Client: The target is ferrous iron transport protein A: MSNRAEKMKKILNQMRYGEKGRIVEIKTTGLRAKLMGMNIRIGKEVKMLAKQPLKGPVAIEVENAQTSLSQEMAKQIVVEV

The starting antibody Fv, numbered sequentially along each chain, is: VH: QVQLQESGPGLVKPSETLSLTCTVSGFPVTKDLSHWVRQAPGKGLEWLGVIYKGTPNQYNTPFTSRLTISVDTSKNQFSLKLSSVTAADTAVYYCARLSVETGMHWGQGTLVTVSS VL: EIVLTQSPDFQSVTPKEKVTITCRASQSVADDLHWYQQKPDQSPKLLIKHADELMSGIPSRFSGSGSGTDFTLTINSLEAEDAATYYCQQSEYAPFTFGQGTKLEIK

Modelled complex:
């Protein structure tokens, strides 16, 4: 249990540099097959590794593999931190 | 208790490579992000770059062609190499670890002087 | 890259007075803005993380505020031991830039 009154949920692109979260929701069905091919699905832990300014991609770690997502894809992924 | 200690030569000749190592104790070097920061005498703090598990390396823009940061997990160390140095690279070099939970932990710093 | 501009560059202050230092970011860094204190010949010391979270062991006379592009460090009732240089730093986007520093002296 978190020390907070409740665990914080945020969309993936709002994660802080170095922060870990667990995927609890993927907002769209249209990207799920693509995200599953990248090993991104509900229940997986992610770590934020890099964000680029001006709507650039984000880099994350999932199960010791690093991958890059567009901002549009990152906004569809809800994590609990 | 997390401790970071910089080591390496204090004097480097112009045009050569500055090489420093940060030894981390109390914390696995692979569990969080490792940084290098420097401070020229009498000047402000300048962030150089960061490494996580060997990738991705992110470098401050002026240094992208000269700077390499690497990690040696077996020794629990990470390192900095800065090539083609000039007197402008004279500074105190700090290694540091930034954690969302605990903030930044800094080494003591080591002065590197670039002089012939 | 994100440029952080502090104000003022230097301030000489009488003990017990309130000190305000500002940091302006060239674009939004959300709340990923941190404040450090550095005394001569010492490593920087983290005072406040994420704009307003005071670190353990730091006196309550220090506080931070702001989000987005405009941030403030406040020292309420300055003590002699607070003479130091203060830096803001952002960690929202690499490269993680620092402000140019604000040097505080005691009158």
């Amino acid at each position: 249990m978190s020390n907070r009154a409740e665990k914080m949920k945020k969309i993936l692109n709002q994660m802080r540099y170095g922060e870990k979260g667990r995927i609890v929701e993927i907002k769209t069905t249209g990207l799920r097959a693509k995200l599953m091919g990248m090993n991104i699905r509900i229940g997986k832990e992610v770590k934020m590794l890099a964000k680029q300014p001006l709507k650039g991609p984000v880099a994350i770690e999932v199960e010791n593999a690093q991958t890059s997502l567009s901002q549009e894809m990152a906004k569809q992924i809800v994590v609990e931190v | 208790q997390v401790q970071l200690q910089e080591s390496g030569p204090g004097l480097v000749k112009p045009s050569e490579t500055l090489s420093l190592t940060c030894t981390v104790s109390g914390f696995p070097v692979t569990k969080d992000l490792s940084h290098w920061v420097r401070q020229a005498p009498g000047k402000g703090l300048e962030w150089l770059g960061v490494i996580y598990k060997g990738t991705p390396n992110q470098y401050n823009t002026p240094f992208t062609s000269r700077l390499t940061i690497s990690v040696d997990t077996s020794k629990n160390q990470f390192s900095l190499k800065l090539s083609s140095v000039t007197a402008a690279d004279t500074a105190v070099y700090y290694c540091a670890r930034l954690s969302v939970e605990t903030g930044m932990h800094w080494g003591q710093g080591t002065l590197v002087t670039v002089s012939s | 890259e994100i440029v952080l501009t502090q104000s003022p560059d230097f301030q000489s202050v009488t003990p017990k007075e309130k000190v305000t230092i500002t940091c302006r970011a060239s674009q939004s860094v959300a709340d990923d803005l941190h404040w450090y204190q550095q005394k001569p010949d010492q490593s920087p010391k983290l005072l406040i993380k994420h704009a307003d979270e005071l670190m353990s062991g730091i006196p309550s006379r220090f506080s931070g505020s702001g989000s987005g592009t405009d941030f403030t460090l406040t020292i309420n009732s300055l003590e002699a031991e607070d003479a130091a240089t203060y830096y803001c730093q952002q960690s929202e986007y690499a490269p993680f830039t620092f402000g140019q520093g604000t040097k505080l002296e005691i009158k």

Consultant: Every structure and binding effect discussed here is computed, not measured.

Client: Is the light D32T variant predicted to bind more strongly than the start, our reference?

Consultant: No, more weakly. In CDR-L1, the aspartate lies against target R16 and forms a salt bridge with it. Threonine yields no reliable model, so the missing charge is only a likely cause.

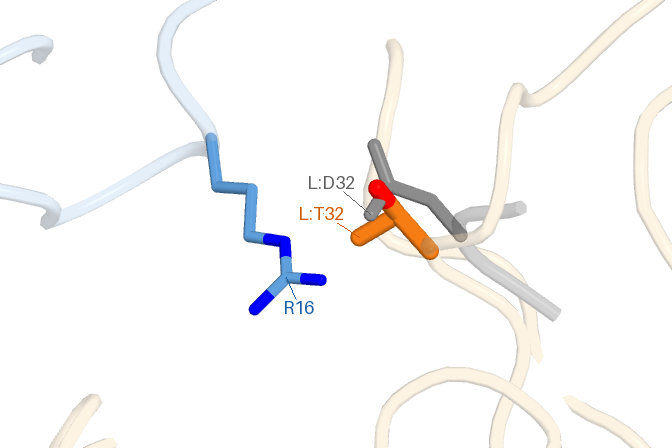
Light D32T beside target R16, with the old side chain gray, the new one orange and the target blue. The close-ups each come from a single predicted structure, whose polar contacts are dashed; the description keeps to bonds found in a majority of the models.

Client: My colleague expects heavy Q58F to weaken binding. Is that so?

Consultant: No, predicted binding is comparable. This CDR-H2 residue trades a hydrogen bond to target Y17 for packing against target A50, while the light A94 backbone gains hydrogen bonds to target Y17 and K51.

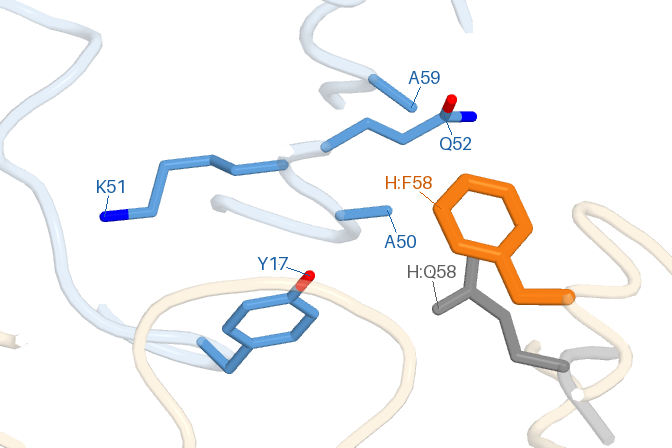
Heavy Q58F with target Y17, A50 and K51.

Client: Would light D32E/E92N leave binding unaffected?

Consultant: Essentially, yes, in the prediction. Glutamate preserves the salt bridge to target R16, and the CDR-L3 asparagine holds target K51 by a hydrogen bond in place of a salt bridge.

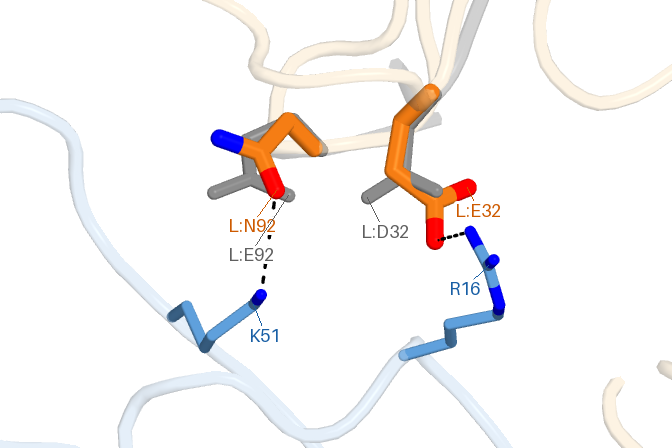
Light D32E/E92N with target R16 and K51.

Client: Does light Y93I make a stronger binder?

Consultant: No, it is modelled as equivalent. The CDR-L3 tyrosine rests against target K51, Q52 and P53. Isoleucine still covers the first two, which may be enough.

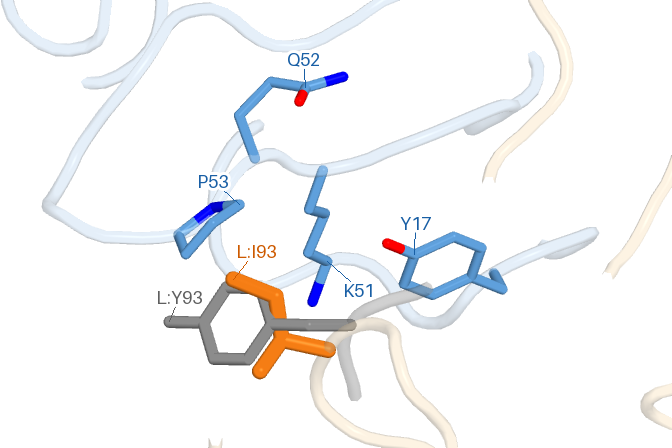
Light Y93I with target K51, Q52 and P53.

Client: Does heavy T55Q bind more poorly, as my colleague suspects?

Consultant: No, computed binding is similar. Glutamine keeps this CDR-H2 position's hydrogen bond to target Q66 and reaches target L49. However, heavy Y52 loses its hold on target K47 and E61, perhaps cancelling any benefit.

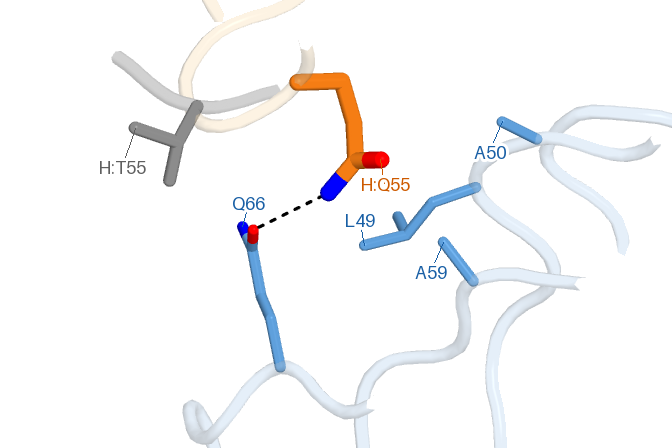
Heavy T55Q with target L49 and Q66.

Client: Is binding indifferent to light H50G?

Consultant: No, it is predicted to drop. The CDR-L2 histidine leans on target R16 and hydrogen-bonds to it. Glycine has no side chain to do either, a plausible explanation, though the variant cannot be placed with confidence.

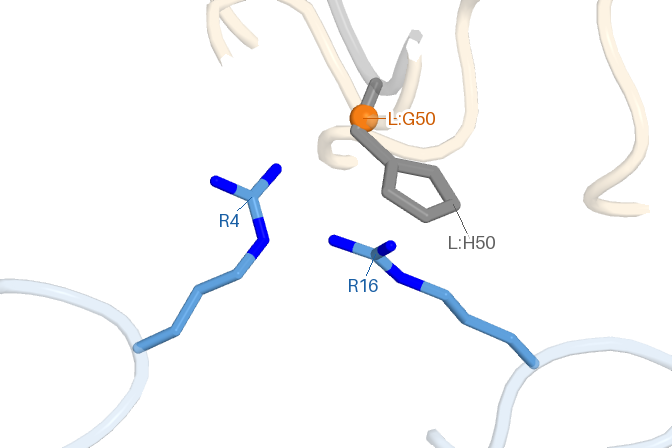
Light H50G with target R4 and R16.

Client: Is light A94K stronger than the reference?

Consultant: No, the predictions are equivalent. The CDR-L3 alanine only grazes target Y17, whereas lysine lies against target Y17 and A50, with hydrogen bonds to the target backbone at L49 and K51. The contacts do not explain why this brings no gain.

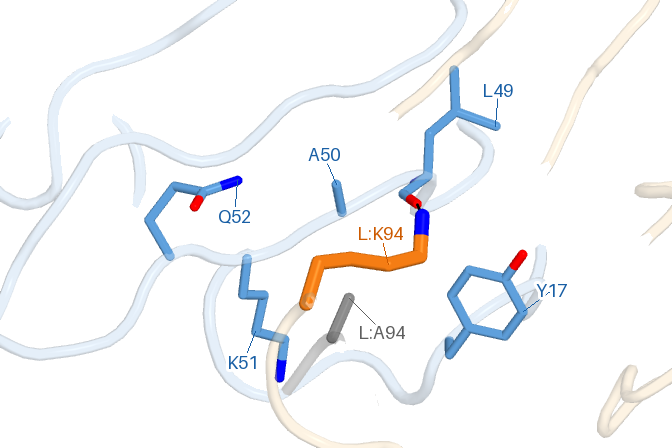
Light A94K with target Y17, L49, A50 and K51.

Client: My colleague thinks light Y93H binds more poorly. What is your opinion?

Consultant: The prediction agrees. The tyrosine's packing along target K51 to P53 gives way to an uncertain structure. Since isoleucine is tolerated, histidine may be too polar here.

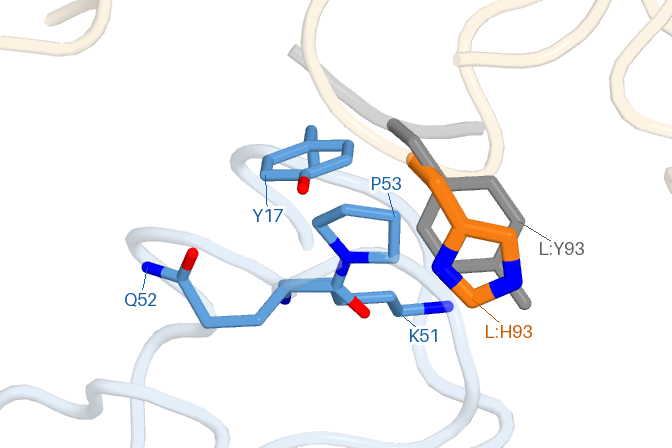
Light Y93H with target K51, Q52 and P53.

Client: Would binding stay the same with heavy L33F?

Consultant: No, it is expected to rise. Leucine in CDR-H1 touches only target Y17, while phenylalanine also spans target G18, K47 and L49. The broader ring seems to fill this surface better, although heavy V100 loses contact with target E19. This becomes the reference.

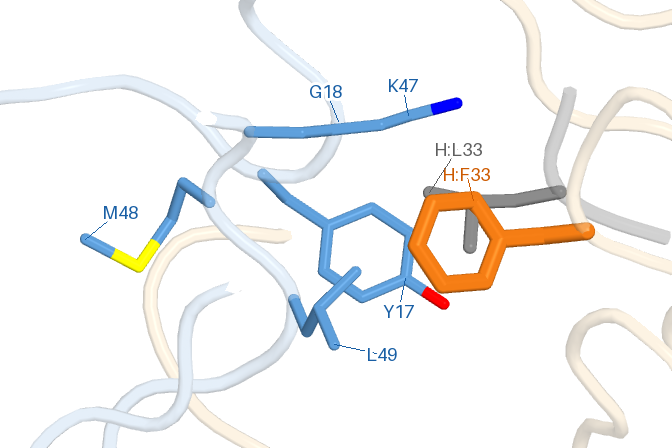
Heavy L33F with target Y17, G18, K47 and L49.

Client: Does light Q27S improve on that new reference?

Consultant: No, predicted binding is equivalent. The CDR-L1 glutamine merely brushes target P53 and L54, and serine makes no lasting contact, so little appears to be at stake.

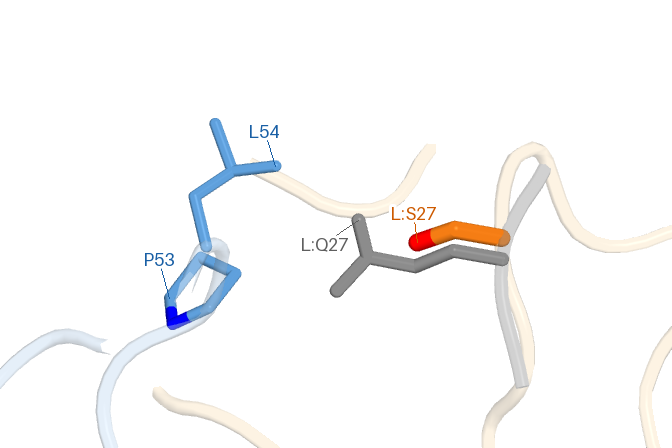
Light Q27S with target P53 and L54.

Client: Is heavy P56F a poorer binder, as my colleague believes?

Consultant: No, it is predicted to bind far more strongly. The CDR-H2 proline has no stable contact, whereas phenylalanine settles against target L49, A50 and A59. Covering these nonpolar strand residues probably supplies the gain. The replacement joins the reference.

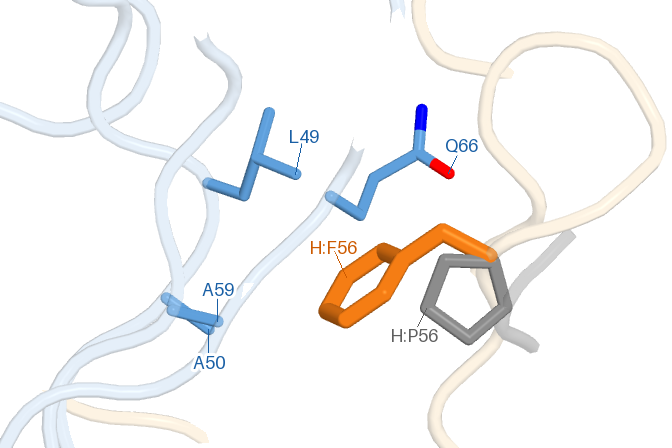
Heavy P56F with target L49, A50, A59 and Q66.

Client: Is it true that heavy L98Y makes no difference?

Consultant: No, modelled binding rises. The CDR-H3 leucine hardly reaches target Y17, but tyrosine presses against it and hydrogen-bonds to its backbone. Elsewhere, heavy D32 gains a salt bridge to target K47, while target R16 loses its salt bridge to light D32 and its hydrogen bond to light H50. The tyrosine is carried forward.

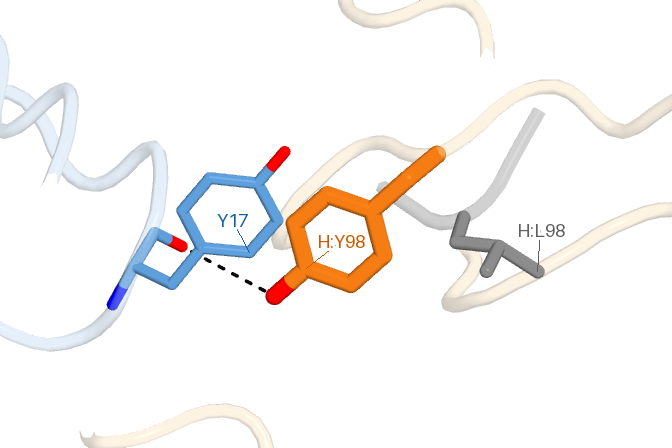
Heavy L98Y with target Y17.

Client: Does heavy Y98E bind more tightly than the reference?

Consultant: No, the prediction is weaker. Glutamate still touches target Y17 but lacks the backbone hydrogen bond, and heavy V100 loses target G18 and E19. Both light-chain bonds to target R16 return without making up the difference. A charge may suit this spot less than a ring does.

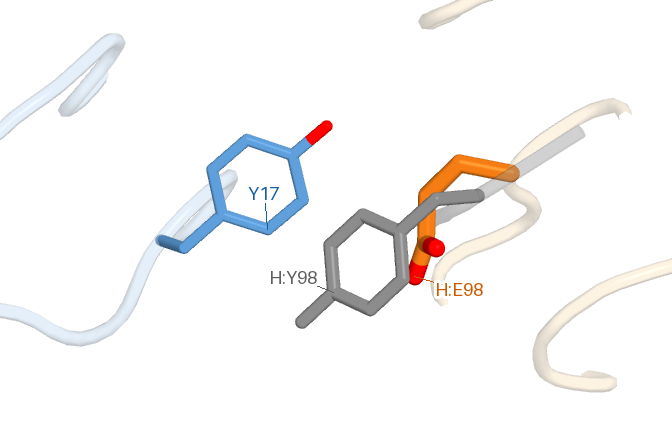
Heavy Y98E with target Y17.

Client: My colleague expects a loss from heavy F56L/light A94D. Do you?

Consultant: Yes, computed binding falls. Leucine retains only the contact with target Q66, giving up target L49, A50 and A59, while the aspartate adds a hydrogen bond to target Q52. Uncovering the nonpolar patch is a likely cause, but neither replacement is tested alone.

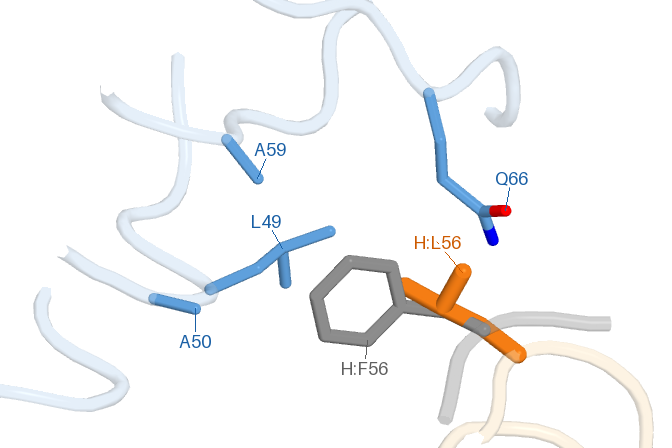
Heavy F56L with target L49, A50, A59 and Q66.

Client: Would heavy T55D/light Y93W leave binding as it is?

Consultant: Yes, it is predicted to be essentially unaffected. Aspartate loses the threonine's hydrogen bond to target Q66, and tryptophan covers target K51, Q52 and P53 as tyrosine does.

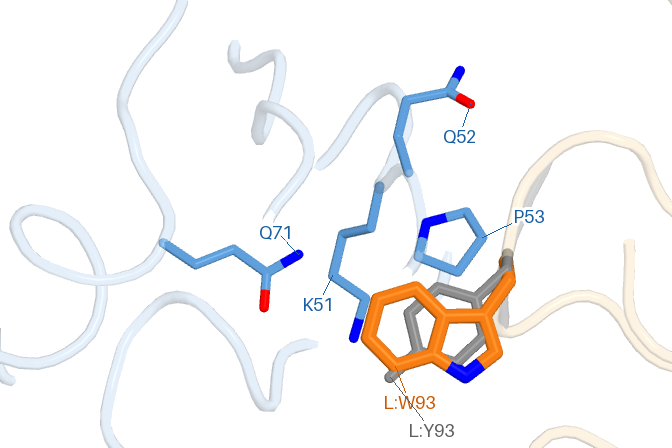
Light Y93W with target K51, Q52, P53 and Q71.

Client: Is heavy F33L/light D32E a stronger binder?

Consultant: No, it is modelled as equivalent. Leucine retreats to target Y17 alone, while glutamate stays against target R16 and adds a hydrogen bond to the backbone of target Y17. That might offset the lost ring, but the pair cannot establish it. The reference keeps its phenylalanine.

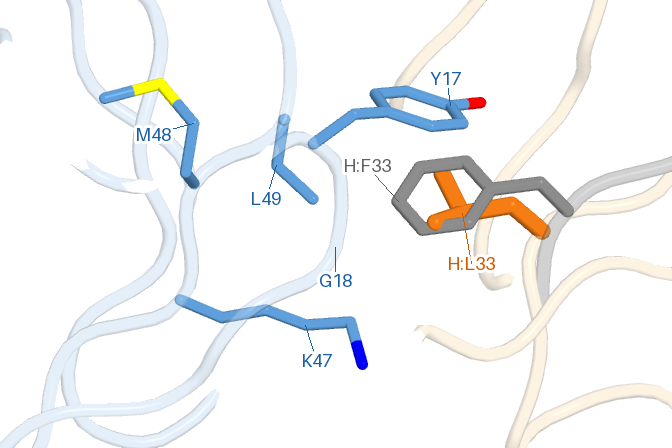
Heavy F33L with target Y17, G18, K47 and L49.

Client: My colleague suspects heavy Q58I/light S91L weakens binding. Does it?

Consultant: No, predicted binding is stronger, and both replacements enter the reference. Isoleucine gives up the glutamine's packing against target A50 and hydrogen bond to target Q52, and heavy Y98 loses its hydrogen bond to the target backbone. In CDR-L3, leucine touches target Y17, as serine does. A more nonpolar surface there might help, but the contacts offer no clear explanation, and neither replacement can take the credit alone.

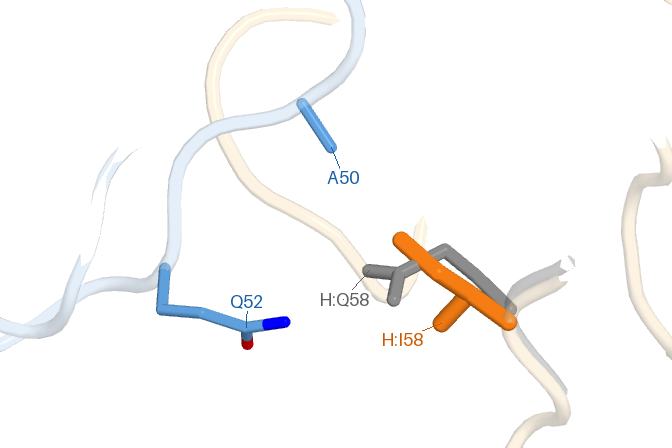
Heavy Q58I with target A50 and Q52.

Client: Is binding unchanged by heavy V100Y?

Consultant: Yes, the prediction is about the same. Both CDR-H3 side chains lie against target R16, G18 and E19. Tyrosine adds hydrogen bonds to the two charged residues, perhaps merely replacing bonds to water. Valine stays.

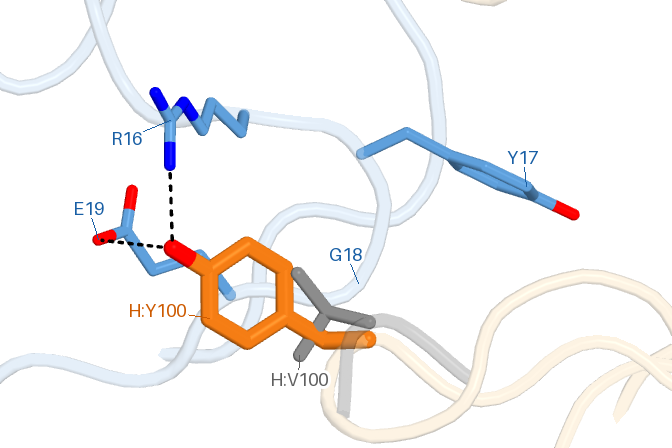
Heavy V100Y with target R16, Y17, G18 and E19.

Client: Which design comes out best overall?

Consultant: The one carrying heavy L33F/P56F/Q58I/L98Y and light S91L. It is predicted to bind far more strongly than the start, with a confidently modelled interface: VH: QVQLQESGPGLVKPSETLSLTCTVSGFPVTKDFSHWVRQAPGKGLEWLGVIYKGTFNIYNTPFTSRLTISVDTSKNQFSLKLSSVTAADTAVYYCARYSVETGMHWGQGTLVTVSS VL: EIVLTQSPDFQSVTPKEKVTITCRASQSVADDLHWYQQKPDQSPKLLIKHADELMSGIPSRFSGSGSGTDFTLTINSLEAEDAATYYCQQLEYAPFTFGQGTKLEIK

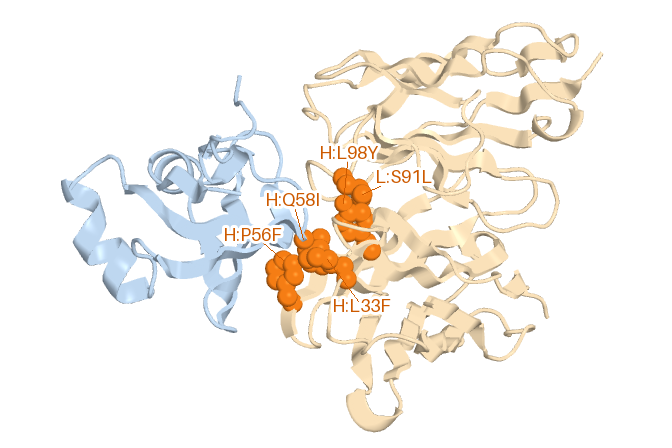
The whole final complex, with the target pale blue, the binder pale orange and side chains that differ from the start as orange spheres.

Client: What does this target want from a binder?

Consultant: The predictions chiefly favor covering two surfaces. The strand patch of target L49, A50 and A59 suits phenylalanine at heavy 56, which gives the largest gain. Target Y17 suits an aromatic and nonpolar enclosure, with tyrosine at heavy 98 and phenylalanine at heavy 33, alongside light F96. Light L91 also sits there and is favored as a pair with heavy I58.

Around these surfaces, the preferred model pairs opposite charges: light D31 and E53 with target R16, heavy D32 with target K47, heavy K53 with target E61, and light E92 with target K51. The predictions also favor keeping an acidic residue at light 32, histidine at light 50, and a bulky, largely nonpolar side chain at light 93.

They disfavor light D32T, H50G and Y93H, glutamate at heavy 98, and the heavy F56L/light A94D pair. Extra hydrogen bonds, as at light 94 or heavy 100, do not by themselves improve predicted binding.